How does a small helical protein hold on to a surface where charged and polar side chains lie among a few greasy ones? Covering nonpolar atoms pays, but any charge taken out of water needs a partner. The target here is a pyridoxamine 5'-phosphate oxidase family protein from an unclassified Streptomyces, and the binder is a 79-residue minibinder.

Target: MSPNDAFRALDRQECLRLLTKVPVGRVVYTRQALPAVLPINFSLDTDASVLLCTSPASDLVHAINGVVVAFEADEFDAATRSGWSVVVTGRATVVTDPAEHERLSQTGPTSWMPLRDTVFVRIESELVTGRELRGALSTQ

Starting binder: SKKRERRLAATRRALTDVAPNIEQTEEDIEEIDRLIEESESEEEKKALRKEKDDLKALLLQFESLQQKLEKIEKKLEAA

Predicted starting complex, target first:
Amino acid sequence: MSPNDAFRALDRQECLRLLTKVPVGRVVYTRQALPAVLPINFSLDTDASVLLCTSPASDLVHAINGVVVAFEADEFDAATRSGWSVVVTGRATVVTDPAEHERLSQTGPTSWMPLRDTVFVRIESELVTGRELRGALSTQ
Amino acid sequence: SKKRERRLAATRRALTDVAPNIEQTEEDIEEIDRLIEESESEEEKKALRKEKDDLKALLLQFESLQQKLEKIEKKLEAA
């Protein structure tokens, strides 16, 4: 295997299964005409969309409702130089329907930071892309 | 009540969404098992078994969601 073959493009199902391996990713969006990146807890919902939970006071809520954003998660091991990265690109929607909010309160992500009130944001998994780097142990 | 009806509808929509994801993940696991059986490389088999473990974790996540939603549905139907 040549060094160029060490990076492998991942299909959708490979990406989705990798997203289950980490509890935190980063949402990438525009705030005040500048790029912004926010680490945030997430989970996959029943339709494989990305669910975030945050505070109603968060600037994120106002910045991304109805807007296409990116969400990225990864896991890398420096010792083996191996890992993966997944990007979900899709429309972000603040959950305003009370019945849906109640459902997500029962089944969805829990913030690692204590929140007085919780707002859920859904990122549709419209475009899911990823890459895998297979480590030096697997290239022999 | 209208609140209960809307909660039941939201629960049922989520149950509808999860079923094809469970089915697809089960199919992916079956395909990985076939690839393991066909492989002549122990290195390749090891990588495929790792992928299979990840698929099992994805399946458990969807199944856990399904089980929670079924419990909620039953409670809402009984109310």

All structures and outcomes here are computed, and none was measured. Every step mutates the running best and is compared with it.

Q: The first step is R7L+K68Y. Binder R7, in helix 1, packs against target A99 and forms a salt bridge with E102, while binder K68, in helix 2, rests on target T107. What happens?

A: The variant ranks far lower, with no reliable binding pose. Leucine cannot keep the salt bridge, which may matter, but the tyrosine could be equally responsible.

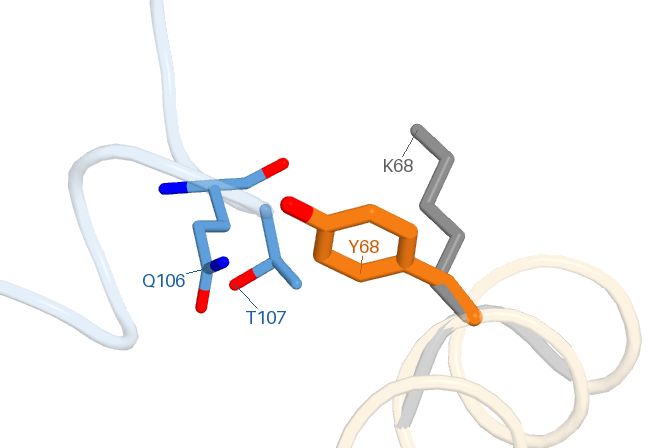
K68Y near target Q106 and T107, overlaid on the earlier pose, with the old side chain gray, the new one orange and target residues blue. Here and below, any dashes link polar atoms that lie close in one sampled model; the text counts only contacts that most of the models share.

Q: Binder D17 in helix 1 touches target T46 and D47, close to the latter's like charge. What does D17P do?

A: It is predicted to be deleterious, and the binder's placement becomes uncertain. Proline removes the repulsion, but it lacks the backbone NH that a helix needs and probably distorts this one.

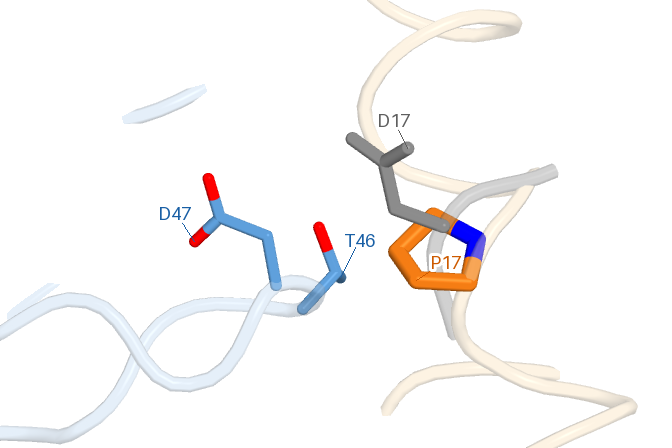
D17P overlaid on the earlier pose, beside target T46 and D47.

Q: Binder E51 in helix 2 forms salt bridges with target R8, R17 and R134, and lies near the acidic E14. How does E51Q compare?

A: The modelled interaction gets weaker, and no convincing pose emerges. Glutamine keeps the shape without the charge, so attraction to the arginines seems to outweigh repulsion from E14.

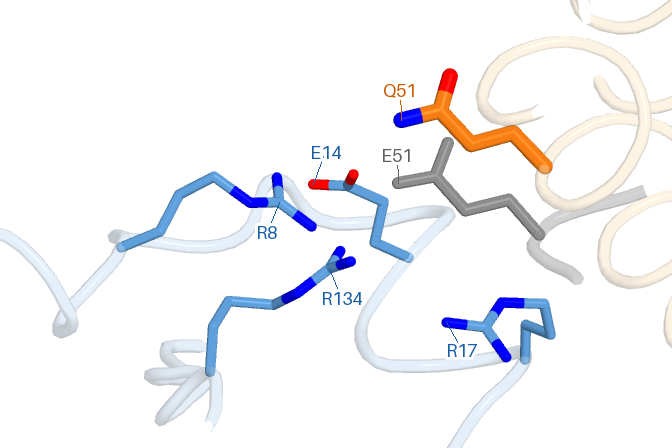
E51Q with target R8, E14, R17 and R134.

Q: In helix 1, binder A10 sits against target A99, and binder N21 hydrogen-bonds to the backbone of target T46. What follows from A10M+N21H?

A: The predicted effect is strongly negative, leaving the pose unresolved. Methionine may be too long, or histidine may miss the hydrogen bond; this step cannot separate the two.

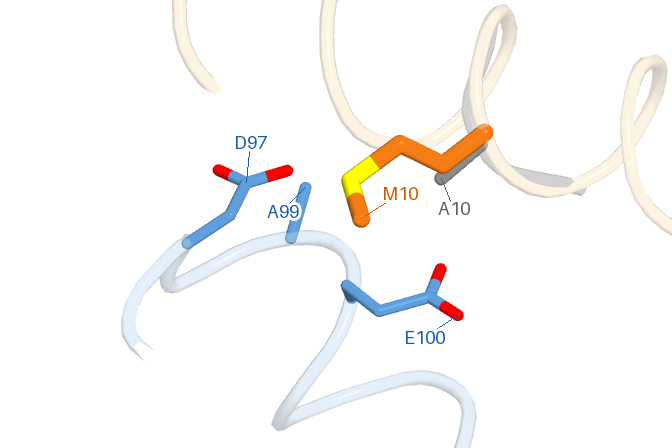
A10M overlaid on the earlier pose, near target D97, A99 and E100.

Q: Binder D17 still lies against target T46 and D47. What about D17Y?

A: This is predicted to impair binding severely, with no dependable pose. The ring may crowd the target's loop. Neither replacement at this position gains from removing the like charge.

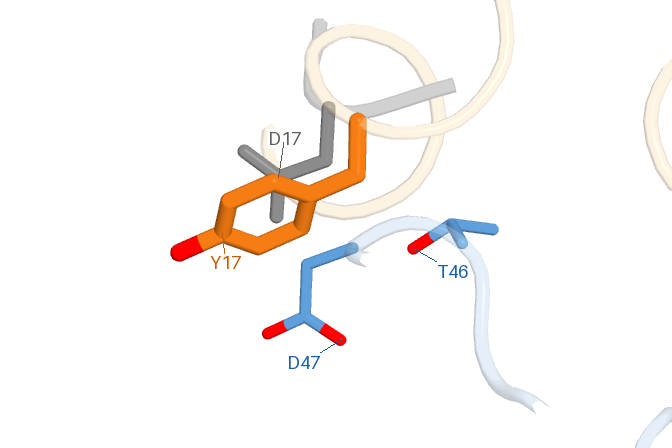
D17Y overlaid on the earlier pose, beside target T46 and D47.

Q: Binder R13 grazes target D97, binder V18 packs against target T46, and binder K68 meets target T107. How does R13L+V18E+K68N fare?

A: It ranks lower and cannot be placed with confidence. A new acid near target D45 and D47 could be unwelcome, but the mutations also remove two positive charges, and none is tested alone.

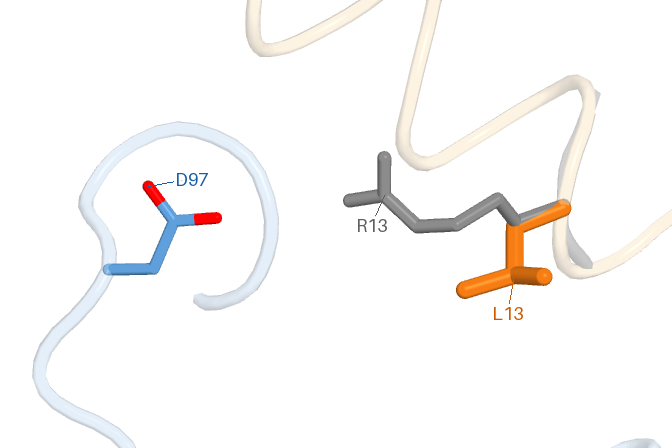
R13L overlaid on the earlier pose, near target D97.

Q: Binder E51 pairs with the target's arginines, and binder L55, a helical turn away, leans on target R17. What is the effect of E51D+L55W?

A: The pair is predicted to be beneficial and becomes the running best. Binder D51 only brushes target R17, but W55 spreads across target Q13, E14 and R17. The broad ring plausibly covers the nonpolar stems of these polar side chains, although the credit belongs to the pair.

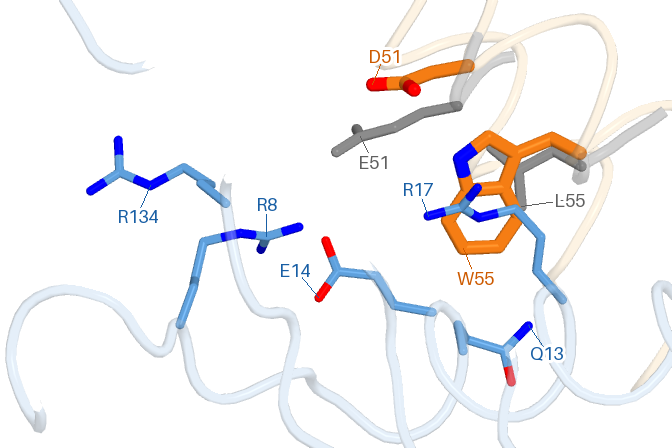
E51D+L55W with target R8, Q13, E14, R17 and R134.

Q: Binder T11 in helix 1 lightly touches target R103, and binder W55 covers target Q13, E14 and R17. Where does T11A+W55L land?

A: It lands far below the running best, without a trustworthy pose. That fits an important role for the tryptophan, though T11A may contribute.

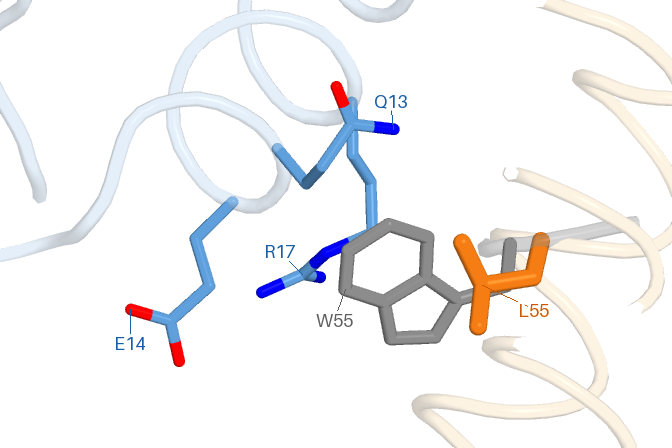
W55L overlaid on the earlier pose, with target Q13, E14 and R17.

Q: In the running best, binder Q61 in helix 2 only skims target T20 and L44. What does Q61H bring?

A: The modelled interaction gets stronger, and the mutation is kept. H61 packs against both residues and hydrogen-bonds to the backbone of target L44, while binder L58 loses contact with T20. A rigid ring with polar nitrogens seems to suit this exposed strand backbone.

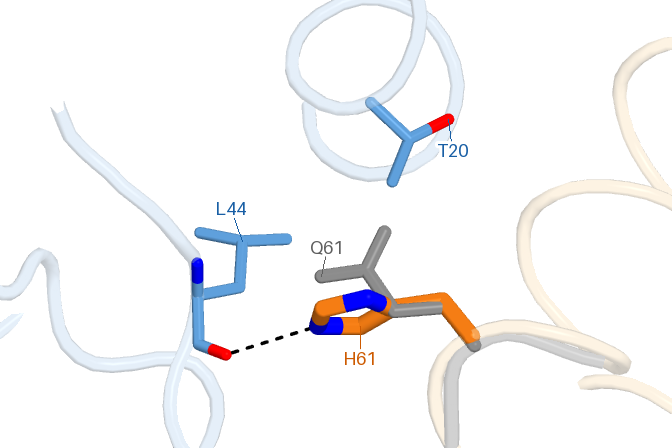
Q61H with target T20 and L44.

Q: Binder D51 makes only marginal contact with target R17. What happens with D51A?

A: It is predicted to be strongly deleterious. A51 has no lasting contact, binder R7 loses its salt bridge to target E102, and binder D28 stops packing against target Q13. Together with E51Q, this suggests that negative charge near the arginines matters even without close contact.

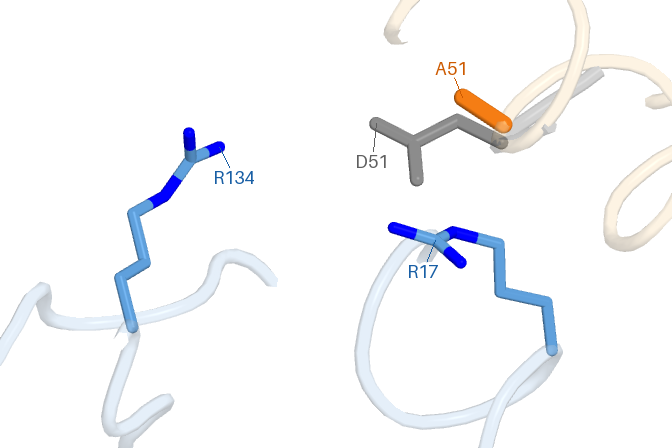
D51A with target R17 and R134.

Q: Binder F62 in helix 2 brushes target D45, T46 and A48. How does F62S rank?

A: It ranks much lower, and the pose becomes unreliable. Such light contacts hardly explain the drop; the ring may also support the packing between the binder's helices.

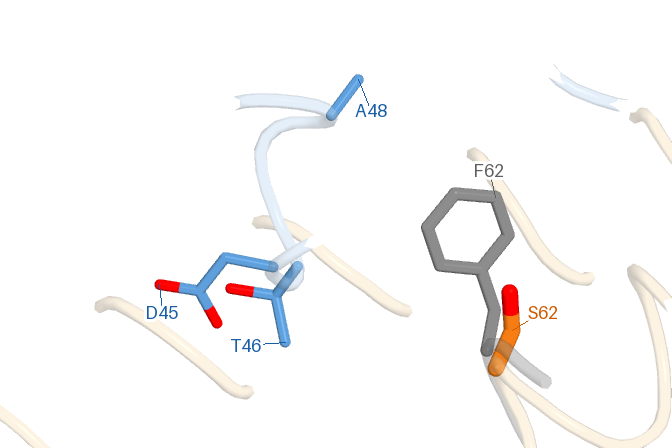
F62S with target D45, T46 and A48.

Q: Binder A10 still sits against target A99. What does A10V change?

A: It is predicted to improve binding and is carried forward. V10 reaches target A99, E100 and R103. Binder R6 gains a salt bridge to target D97, while binder A14 loses touch with R103. A compact branched side chain probably fills space that alanine leaves open, where methionine may have been too long.

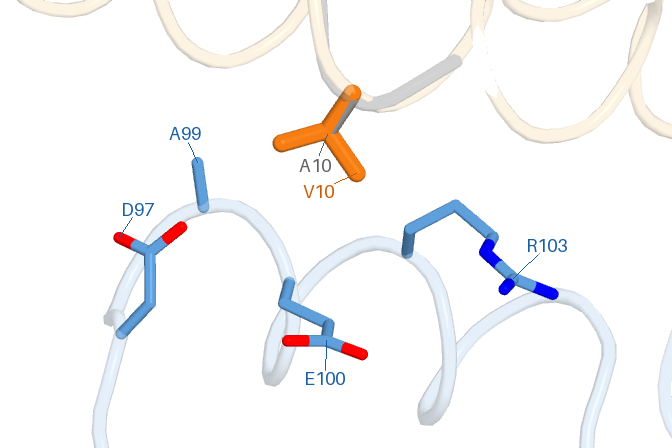
A10V with target D97, A99, E100 and R103.

Q: Binder I32, D33 and E38 in helix 1 make no persistent contact with the target. What comes of I32V+D33S+E38A?

A: The predicted effect is positive, giving a new running best. The new residues also stay clear of the target, but binder D51 gains a salt bridge to target R17. The cause appears indirect, perhaps a shift in helix packing or overall charge.

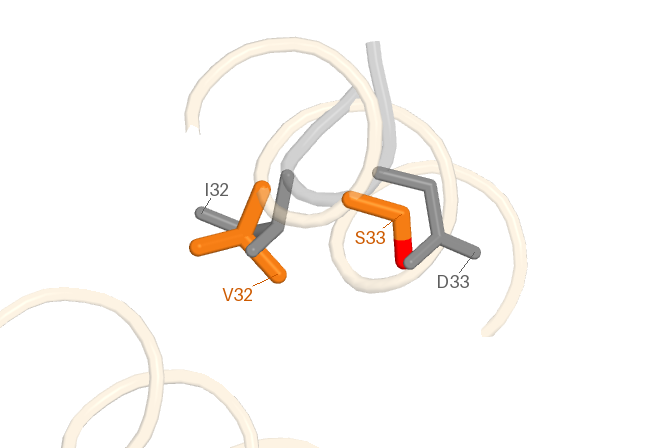
I32V and D33S, with no target residue near enough to draw.

Q: Along helix 2, binder L58 packs against target L16, R17 and T20, binder L69 against target R103 and T107, and binder I72 against target Q106. How does L58F+L69M+I72T compare?

A: It is predicted to be about neutral and is not kept. F58 retains leucine's partners, M69 keeps only R103, and T72 just grazes Q106. Binder A14 and H61 regain target R103 and T20 respectively, but the D51 salt bridge and D28 packing disappear. Gains and losses may cancel.

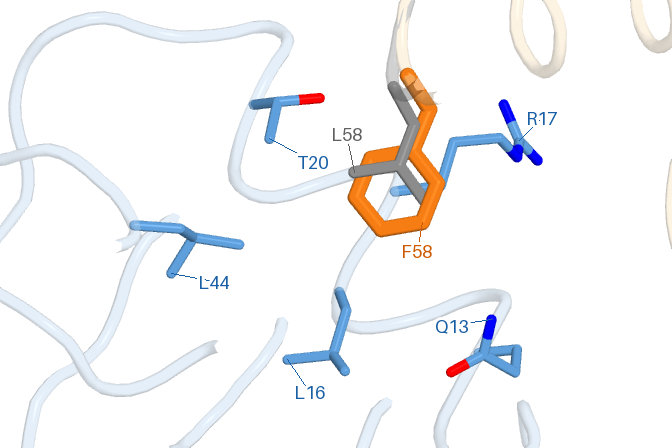
L58F with target Q13, L16, R17, T20 and L44.

Q: Binder T11 skims target R103, binder A47 in helix 2 skims target R134, and binder I72 rests on target Q106. What does T11N+A47F+I72P do?

A: The modelled interaction weakens. Binder A14 regains target R103, but N11 has no stable contact, F47 only brushes target R134 and A136, and P72 scarcely reaches Q106. Proline may disturb helix 2, though its share is unknown.

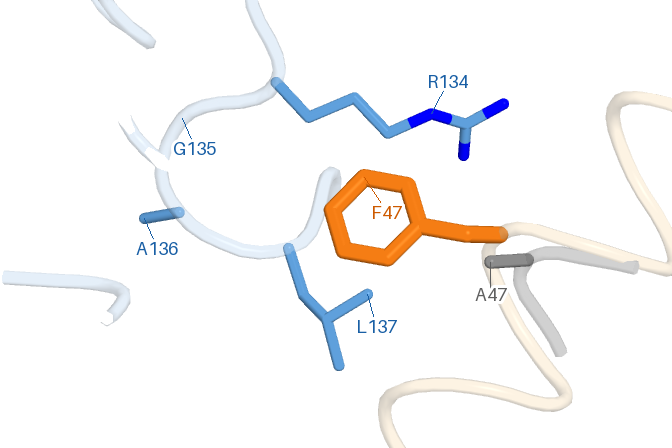
A47F with target R134, G135, A136 and L137.

Q: Binder L58 lies on target L16, R17 and T20. What is the result of L58D?

A: It is predicted to impair binding sharply, and no credible pose remains. Despite the nearby arginine, burying a carboxylate against L16 is probably costly. Phenylalanine's apparent tolerance also points to a nonpolar spot.

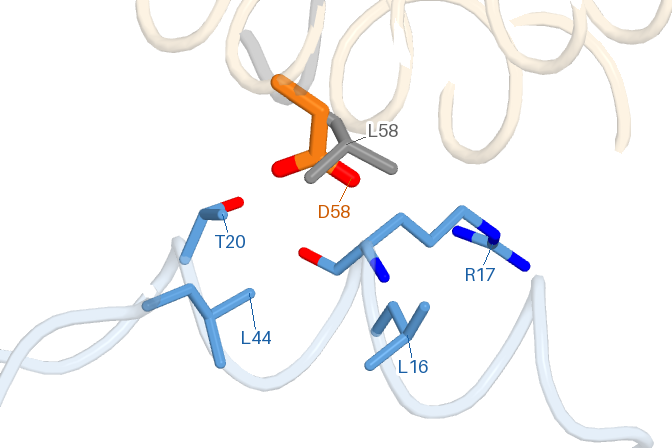
L58D overlaid on the earlier pose, with target L16, R17, T20 and L44.

The best design overall carries A10V+I32V+D33S+E38A+E51D+L55W+Q61H. It ranks far higher than the start, and its interface is predicted with confidence.

Final binder: SKKRERRLAVTRRALTDVAPNIEQTEEDIEEVSRLIEASESEEEKKALRKDKDDWKALLLHFESLQQKLEKIEKKLEAA

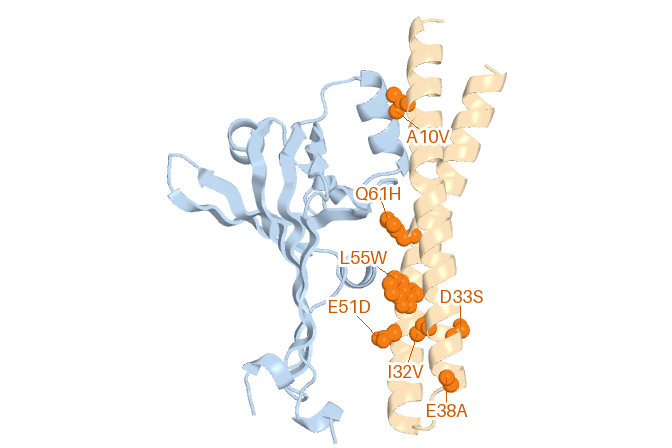
The final complex, with the target pale blue, the binder pale orange and side chains that differ from the start as orange spheres.

So what does this target want? Around its helix bearing Q13 to K21, the predictions favor an acid at binder position 51, a broad aromatic at 55 and a hydrophobic residue at 58, with binder D54 pairing with target R17 and K21. Beside target L44 they favor histidine at 61 and keeping phenylalanine at 62. Against target A99, E100 and R103 they favor a compact branched residue at 10, while binder R6 and R7 supply salt bridges to target D97 and E102.

The predictions disfavor neutralizing binder position 51, putting an acid at 58, shrinking 62 to serine, or placing proline or tyrosine at 17. They also caution against judging by contacts alone, since residues that hardly meet the target can still shift the modelled binding.